# Fitting a helical minibinder to a DUF6883 protein

How do you grip a surface where lysines, arginines and histidines are interspersed with hydrophobic patches? A binder must cover the nonpolar groups without stranding charges away from water or a partner. That is the problem posed by our target, a DUF6883 domain-containing protein from Desulfobacterales.

Target sequence: MTLGDIVDEIFIDPRKLTHYALNLNSLHGKHKAIVFQKVFNYNQNNHNHLLKQLQNKALKSETFFHSKDKYGSRYTVDIDIEGINKQKGTVRTGWIITKNSNQARLATIYVLKEKK

Starting 94-residue minibinder: MELFREIRRLYHQANKLLDQIFKYAPDSDKIFDFIQELSQGEMYLFWMWIRIAADGEVDEERDERLLRRLERLLRYLKESLREVEEAEARRKSQ

Co-folded model of the target and the binder:
């Protein structure tokens, strides 16, 4: 089951990247930013390259159900991402789909460490 | 509500310990493991908050699992911090 089997579109507020996950000055996001920089060479200045991949790949990626309630549903999606210098890795994303919506909204994002 | 605040407290404590470890060993492979575990904990804490806000019910099994996960992470962070502090002390004594 892919995210595209559940919704027609996604929404990613770019500030999830620029103000948090790629922001070395964010109190709680800075550790994510360090890993994105080290693994993929992503930062605030080139965030659009990551954003474009998320936009193009999220609906096609395998989705894992987390929870559902009267507010909506929540899914995680592991997305294969390529870095600025062709580095390969996996990014875990969390999505919220509010009740009666055909749109999934990005809630969280971070790099998965490869086992080896 | 009390469980949520306790888990959030543990999450913030884990962040502070990671900051301390990062000062001594910013390039450690363990840093990546800690960051991944902390990021996963953040995601589950956020999901827990949304569930509570939506209907006010607590999923005790899932929430207790998150608590145990963070308690384990805190133990590892404390141990790792001790190790890097000891290594720094040896380096300064040379």

All structures and binding effects here are computed estimates, untested by experiment. Each design makes replacements in the parent sequence, the best binder so far, and succeeds it only if predicted to be better.

## The target's helical face and its neighbors

Q: Binder Leu18 rests against target His31. Is leucine 18 to aspartate an upgrade?

A: No, a large predicted downgrade, with no reliable bound pose. Burying a carboxylate in a nonpolar contact is probably costly.

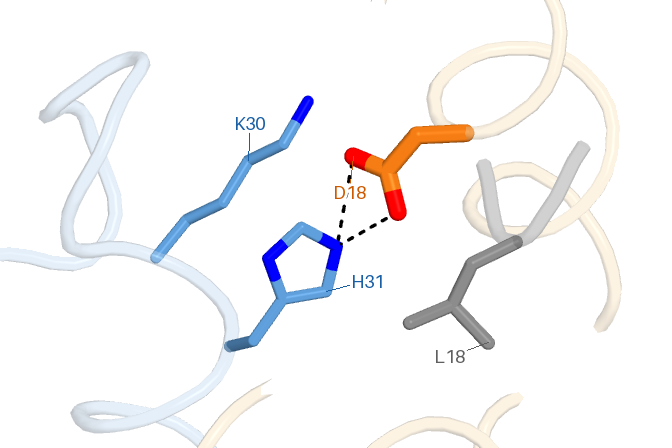
Leucine 18 to aspartate near target Lys30 and His31, with the old side chain gray, the new orange and target residues blue. Throughout, dashed lines are the polar contacts of just the one model drawn; the discussion ignores those that don't recur across predictions.

Q: Binder Leu18 touches target His31, Ile35 meets target His31 and Val35, and Met43 covers target Thr76 and Thr108. Is combining leucine 18 to phenylalanine, isoleucine 35 to leucine and methionine 43 to leucine deleterious to binding?

A: Yes, predicted to be deleterious. Docking becomes uncertain although all three stay hydrophobic, suggesting that shape matters.

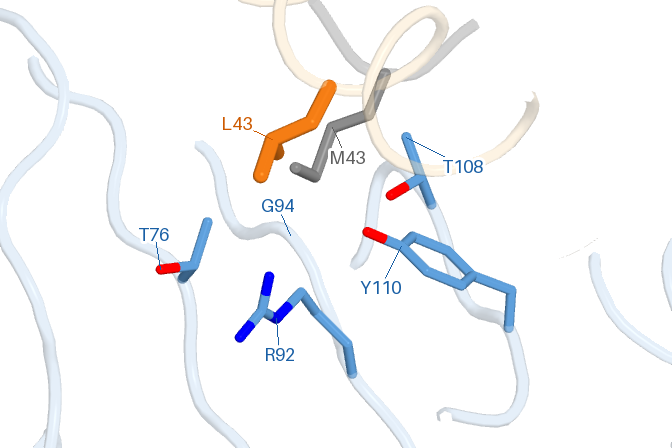
Methionine 43 to leucine, overlaid on the parent pose near target Thr76 and Thr108.

Q: Binder Asp19 pairs with target Lys30 and His31, Glu42 with target Lys32 and Tyr20, and Arg62 touches target His66. Are aspartate 19 to asparagine, glutamate 42 to methionine and arginine 62 to tyrosine harmful or helpful?

A: Harmful, the prediction suggests. No dependable pose emerges, perhaps because two salt bridges lose their acids.

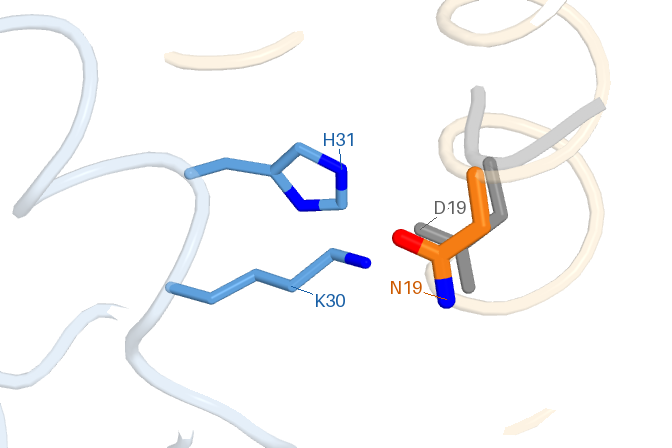
Aspartate 19 to asparagine beside target Lys30 and His31.

Q: Binder Phe22 covers target Ile34, Phe32 lies against target Lys38 and Lys113, and Glu42 pairs with target Lys32. Are phenylalanine 22 to alanine, phenylalanine 32 to tryptophan and glutamate 42 to aspartate an upgrade?

A: No, a steep computed downgrade, leaving placement uncertain. Lost packing, crowding or the acid's shorter reach could be responsible.

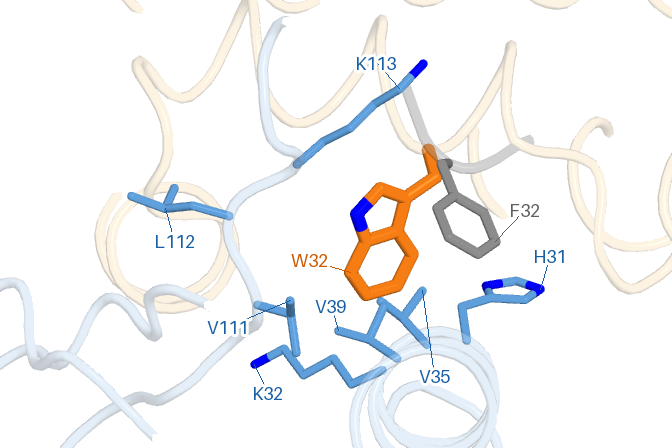
Phenylalanine 32 to tryptophan, overlaid on the parent pose near target Val35, Val39 and Lys113.

Q: Binder Ser39 sits against target Tyr110. Is serine 39 to arginine deleterious to binding?

A: Yes, severely so in the model, which finds no convincing complex. A long cation probably fits poorly here, near target Lys32.

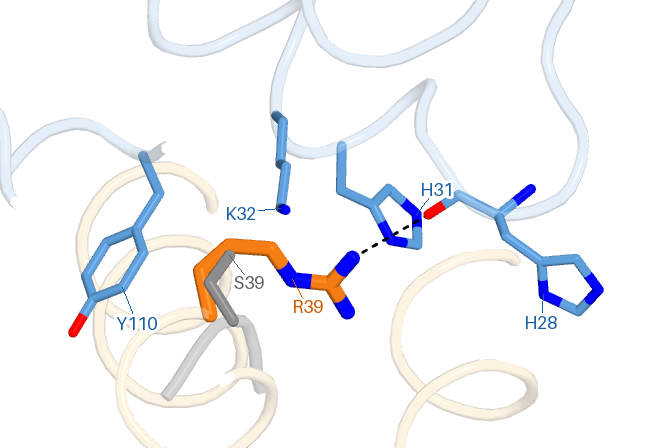
Serine 39 to arginine near target Lys32 and Tyr110.

Q: Binder Phe32 contacts target Lys38 and Lys113, Arg51 grazes target Asp69 and Arg74, and Asp55 meets target Lys70. Are phenylalanine 32 to leucine, arginine 51 to asparagine and aspartate 55 to leucine harmful or helpful?

A: Harmful, by prediction, with an unresolved pose. Losing the ring against the lysine chains may contribute.

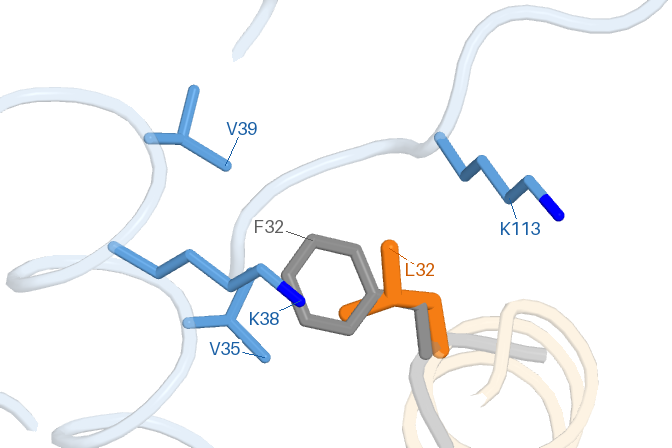
Phenylalanine 32 to leucine near target Lys38 and Lys113.

Q: Binder Asp29 makes a backbone hydrogen bond with target Lys113, which Phe32 also touches, while Glu42 pairs with target Lys32. Are aspartate 29 to tyrosine, phenylalanine 32 to aspartate and glutamate 42 to arginine an upgrade?

A: No, a major predicted downgrade, without trustworthy docking. Charge reversal and lost aromatic packing are plausible causes.

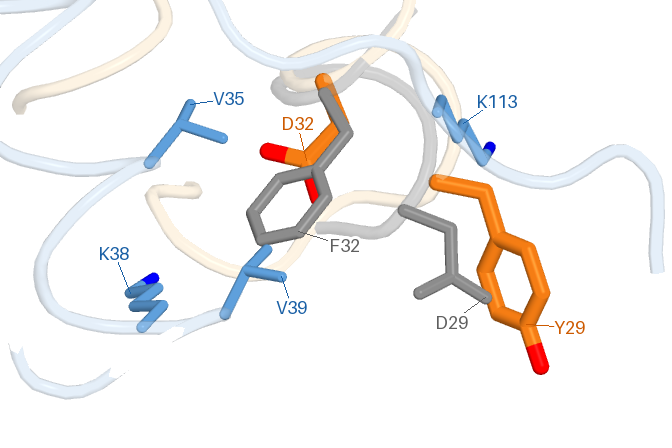
Phenylalanine 32 to aspartate and aspartate 29 to tyrosine, overlaid on the parent pose near target Lys38 and Lys113.

Q: Binder Asn15 skims target His28 and His31, Asp19 bonds with target Lys30 and His31, and Gln40 brushes target Arg92 and Tyr110. Are asparagine 15 to glutamine, aspartate 19 to alanine and glutamine 40 to valine deleterious?

A: Yes, deleterious as modeled. The binder shifts and its Gln15 hydrogen-bonds to target His28, but losing salt bridges to target Lys30 and Lys113 probably outweighs that gain.

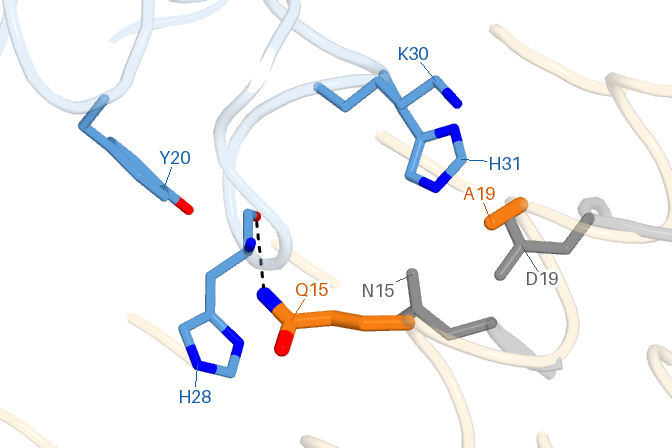
Asparagine 15 to glutamine and aspartate 19 to alanine near target His28, Lys30 and His31.

## The binder's middle helix and the target's strands

Q: Binder Gln40 brushes target Arg92 and Tyr110, Ile50 contacts target Tyr71 and Ile96, and Lys78 has no lasting partner. Are glutamine 40 to arginine, isoleucine 50 to glutamate and lysine 78 to arginine harmful or helpful?

A: Helpful, by prediction, and this becomes the parent sequence. Binder Phe32 and Phe46 trade some contacts, but Arg40 approaches the like-charged target Arg92 and Glu50 hardly reaches target Ile96. These contacts do not explain the gain.

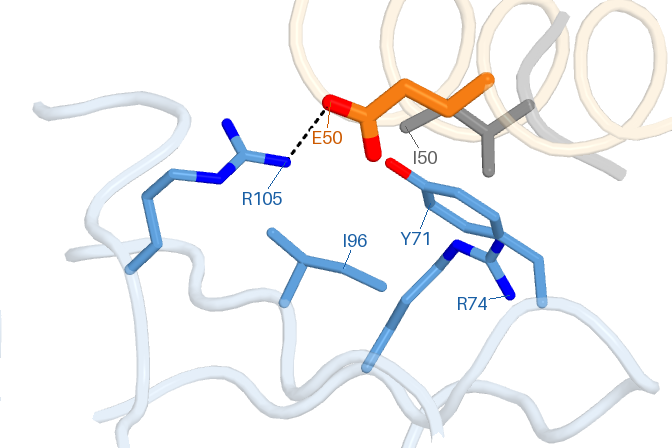
Isoleucine 50 to glutamate near target Tyr71, Arg74 and Ile96.

Q: Binder Tyr11, Ser39 and Glu42 contact target His28, Tyr110 and Lys32, respectively. Are tyrosine 11 to glycine, serine 39 to asparagine and glutamate 42 to aspartate an upgrade?

A: No, a large computed downgrade, with no settled pose. Glycine may loosen the first helix, and aspartate may fall short of its partners.

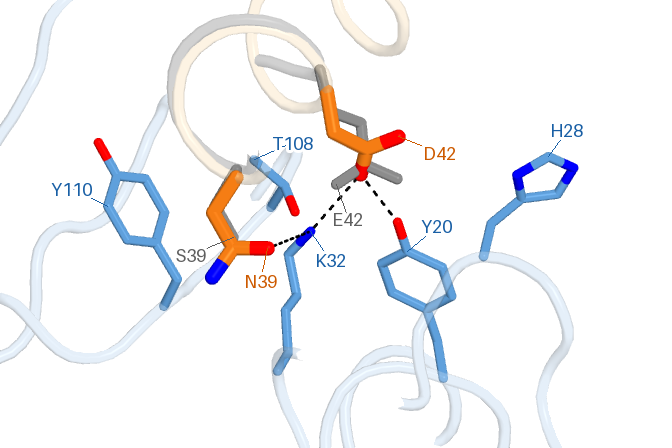
Glutamate 42 to aspartate and serine 39 to asparagine near target Tyr20, Lys32 and Tyr110.

Q: Binder Leu18 and Tyr44 touch target His31 and His66, respectively, while Arg40 neighbors target Arg92. Are leucine 18 to glutamine, arginine 40 to tyrosine and tyrosine 44 to glutamine deleterious?

A: Yes, predicted to be strongly deleterious. The like-charge pairing disappears and binder Gln44 hydrogen-bonds to target His66, so the contacts offer little explanation. Reduced hydrophobic cover of the histidines is one possibility.

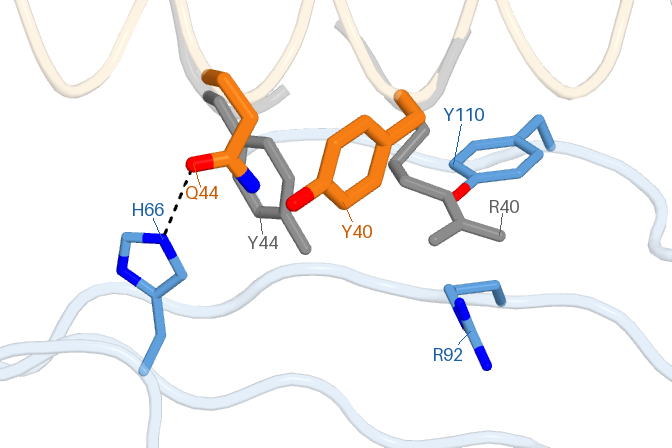
Tyrosine 44 to glutamine and arginine 40 to tyrosine near target His66, Arg92 and Tyr110.

Q: Binder Arg51 now leans on target Asp69. Is arginine 51 to glutamate harmful or helpful?

A: Very harmful, the model suggests. Glutamate forms a salt bridge with target Arg74 but approaches target Asp69, and binder Arg62 loses its hydrogen bond to the target's His66 backbone. Repulsion and that loss probably outweigh the new pairing.

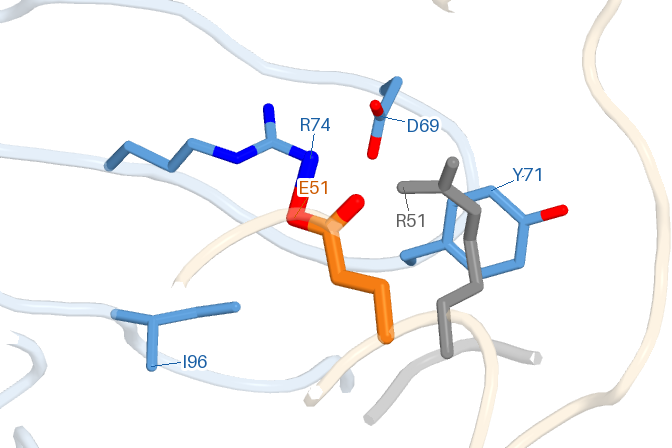
Arginine 51 to glutamate near target Asp69 and Arg74, with the parent overlaid on the new pose.

Q: Binder Arg40 neighbors target Arg92, Glu50 grazes target Ile96, and Ala54 touches target Tyr71. Are arginine 40 to valine, glutamate 50 to asparagine and alanine 54 to proline an upgrade?

A: No, a sharp predicted downgrade, with docking unresolved. Helix-breaking proline is a suspect, though this design cannot separate the three.

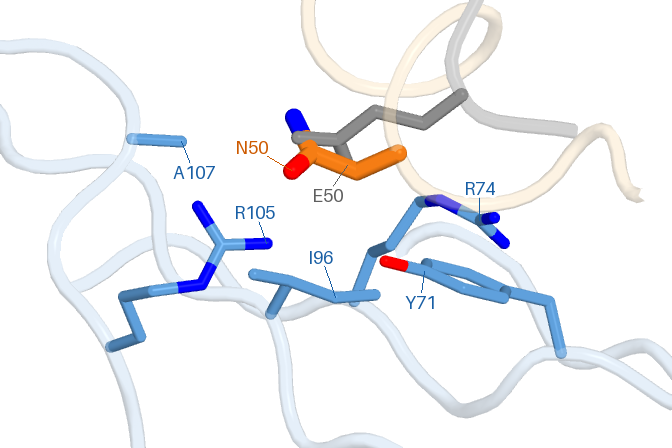
Glutamate 50 to asparagine, overlaid on the parent pose near target Arg74 and Ile96.

Q: Is alanine 54 to proline alone, at that contact with target Tyr71, deleterious?

A: Yes, highly deleterious in the prediction. Proline suffices to leave the pose uncertain, probably because it lacks the backbone hydrogen that a helix needs for bonding.

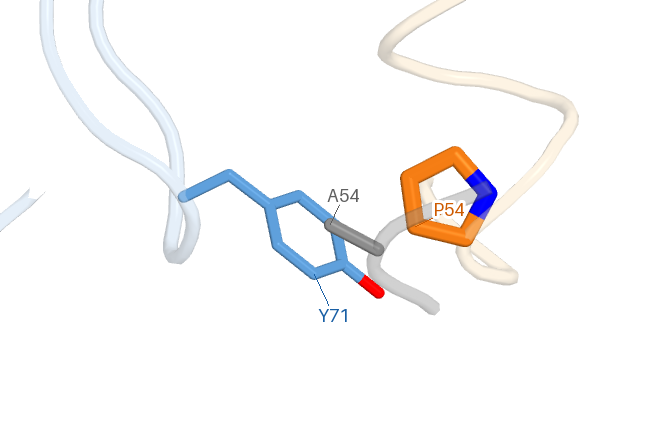
Alanine 54 to proline beside target Tyr71.

Q: Binder Trp47 spans target His66, Arg74, Tyr75, Thr76 and Gly94. Is tryptophan 47 to phenylalanine harmful or helpful?

A: Helpful, as computed, so it joins the parent sequence. The ring gives up target Tyr75 but gains target Ile96 and Ala107, while binder Met43 exchanges target Thr76 for Arg92 and Thr93. The smaller aromatic seems to seat better against the strands.

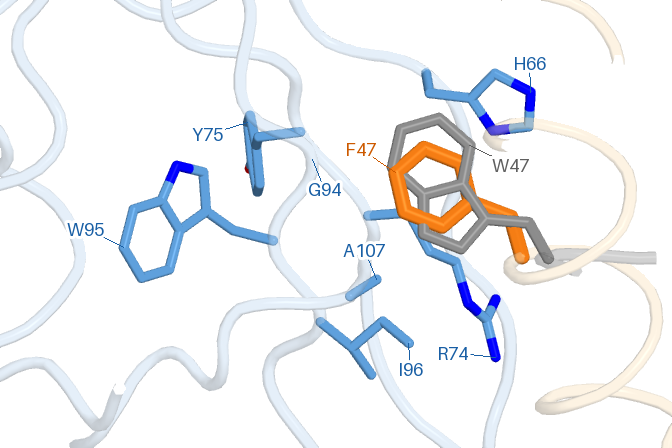
Tryptophan 47 to phenylalanine among target His66, Arg74, Gly94, Ile96 and Ala107.

## From the target's His31 to its Tyr71 loop

Q: Binder Leu18 touches target His31, Arg40 neighbors target Arg92, and Ala54 meets target Tyr71, now with a backbone hydrogen bond. Are leucine 18 to phenylalanine, arginine 40 to tyrosine and alanine 54 to isoleucine an upgrade?

A: No, a large modeled downgrade, lacking a credible pose. Extra bulk at 18 or 54 may obstruct close approach.

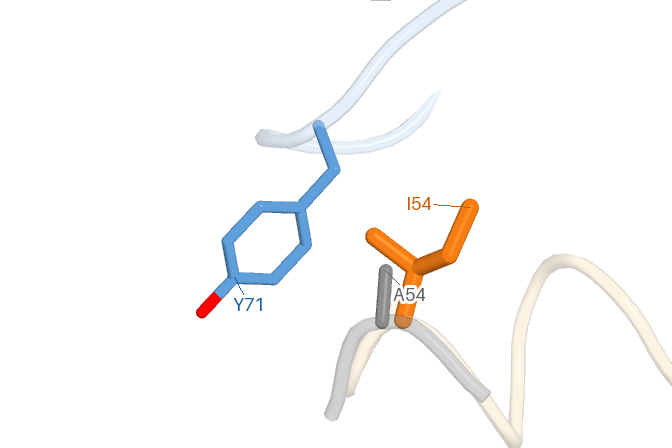
Alanine 54 to isoleucine beside target Tyr71.

Q: Binder Ser39 touches target Tyr110, Phe46 touches target Thr108, and Asp55 makes a backbone hydrogen bond with target Tyr71. Are serine 39 to alanine, phenylalanine 46 to isoleucine and aspartate 55 to serine deleterious?

A: No; together they are predicted to be advantageous, and all enter the parent sequence. Each keeps its partner, with binder Ser55 now packing against the tyrosine, so contacts reveal no clear cause. Alanine's preference for helices may contribute.

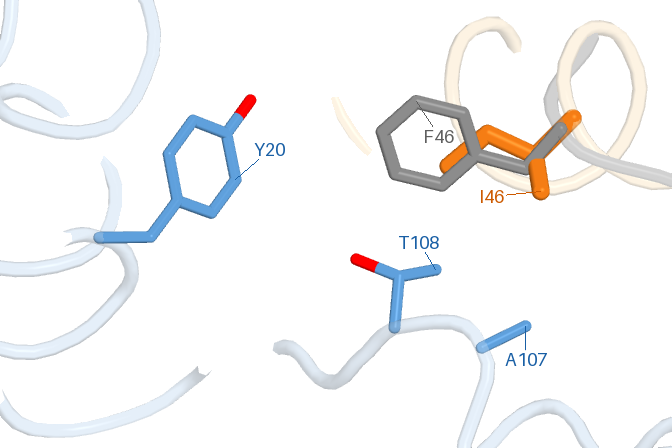
Phenylalanine 46 to isoleucine near target Tyr20, Ala107 and Thr108.

Q: Binder Ile35 nestles against target His31 and Val35, Glu42 bonds with target Tyr20, Lys32 and Thr108, and Glu85 makes no steady contact. Are isoleucine 35 to phenylalanine, glutamate 42 to aspartate and glutamate 85 to lysine harmful or helpful?

A: Very harmful, by prediction, with placement uncertain. The ring may crowd the target helix, while the shorter acid may miss its partners.

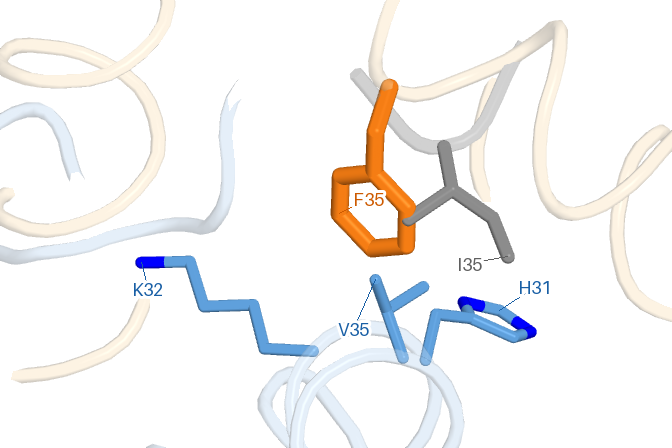
Isoleucine 35 to phenylalanine, overlaid on the parent pose near target His31, Lys32 and Val35.

Q: Binder Leu18, Phe22 and Ala54 touch target His31, Ile34 and Tyr71, respectively. Are leucine 18 to tyrosine, phenylalanine 22 to tyrosine and alanine 54 to arginine an upgrade?

A: No, a predicted downgrade. Those contacts survive, but binder Arg54 approaches target Arg105, and binder Asp19 loses its hydrogen bond to target His31. Either change could contribute.

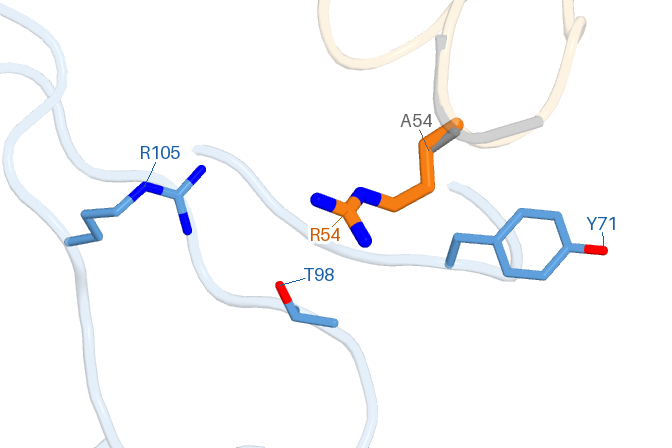
Alanine 54 to arginine near target Tyr71 and Arg105.

## The whole interface

The best design carries Ala39, Arg40, Ile46, Phe47, Glu50, Ser55 and Arg78, and is predicted to be far better than the start.

Final sequence: MELFREIRRLYHQANKLLDQIFKYAPDSDKIFDFIQELARGEMYLIFMWERIAASGEVDEERDERLLRRLERLLRYLRESLREVEEAEARRKSQ

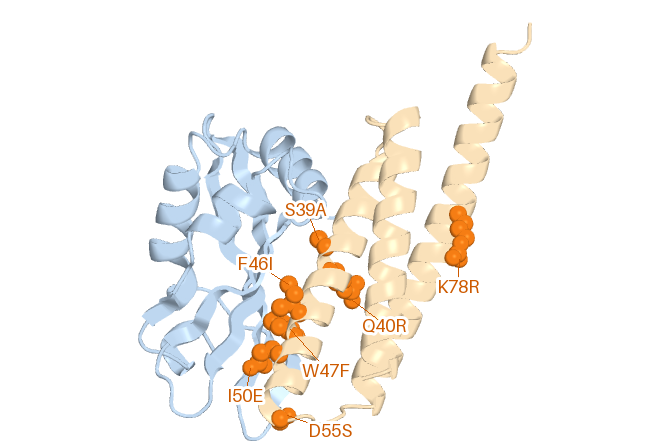
The final complex, with the target pale blue, the binder pale orange and changed side chains as orange spheres.

The predictions favor a closely fitted hydrophobic face: binder Leu18, Phe22, Phe32 and Ile35 against the target's helical surface, and binder Met43, Tyr44, Ile46 and Phe47 against its strands. Phenylalanine over tryptophan at 47 is the only gain traced to a single replacement.

Around that face, the favored design pairs binder Asp19, Asp33, Glu42 and Glu50 with target Lys30, Lys113, Lys32 and Arg74, respectively. Every design replacing Glu42 fares worse, although none changes it alone.

The predictions also favor small side chains at binder positions 39 and 54. They argue most directly against aspartate at 18, arginine at 39, glutamate at 51 and proline at 54.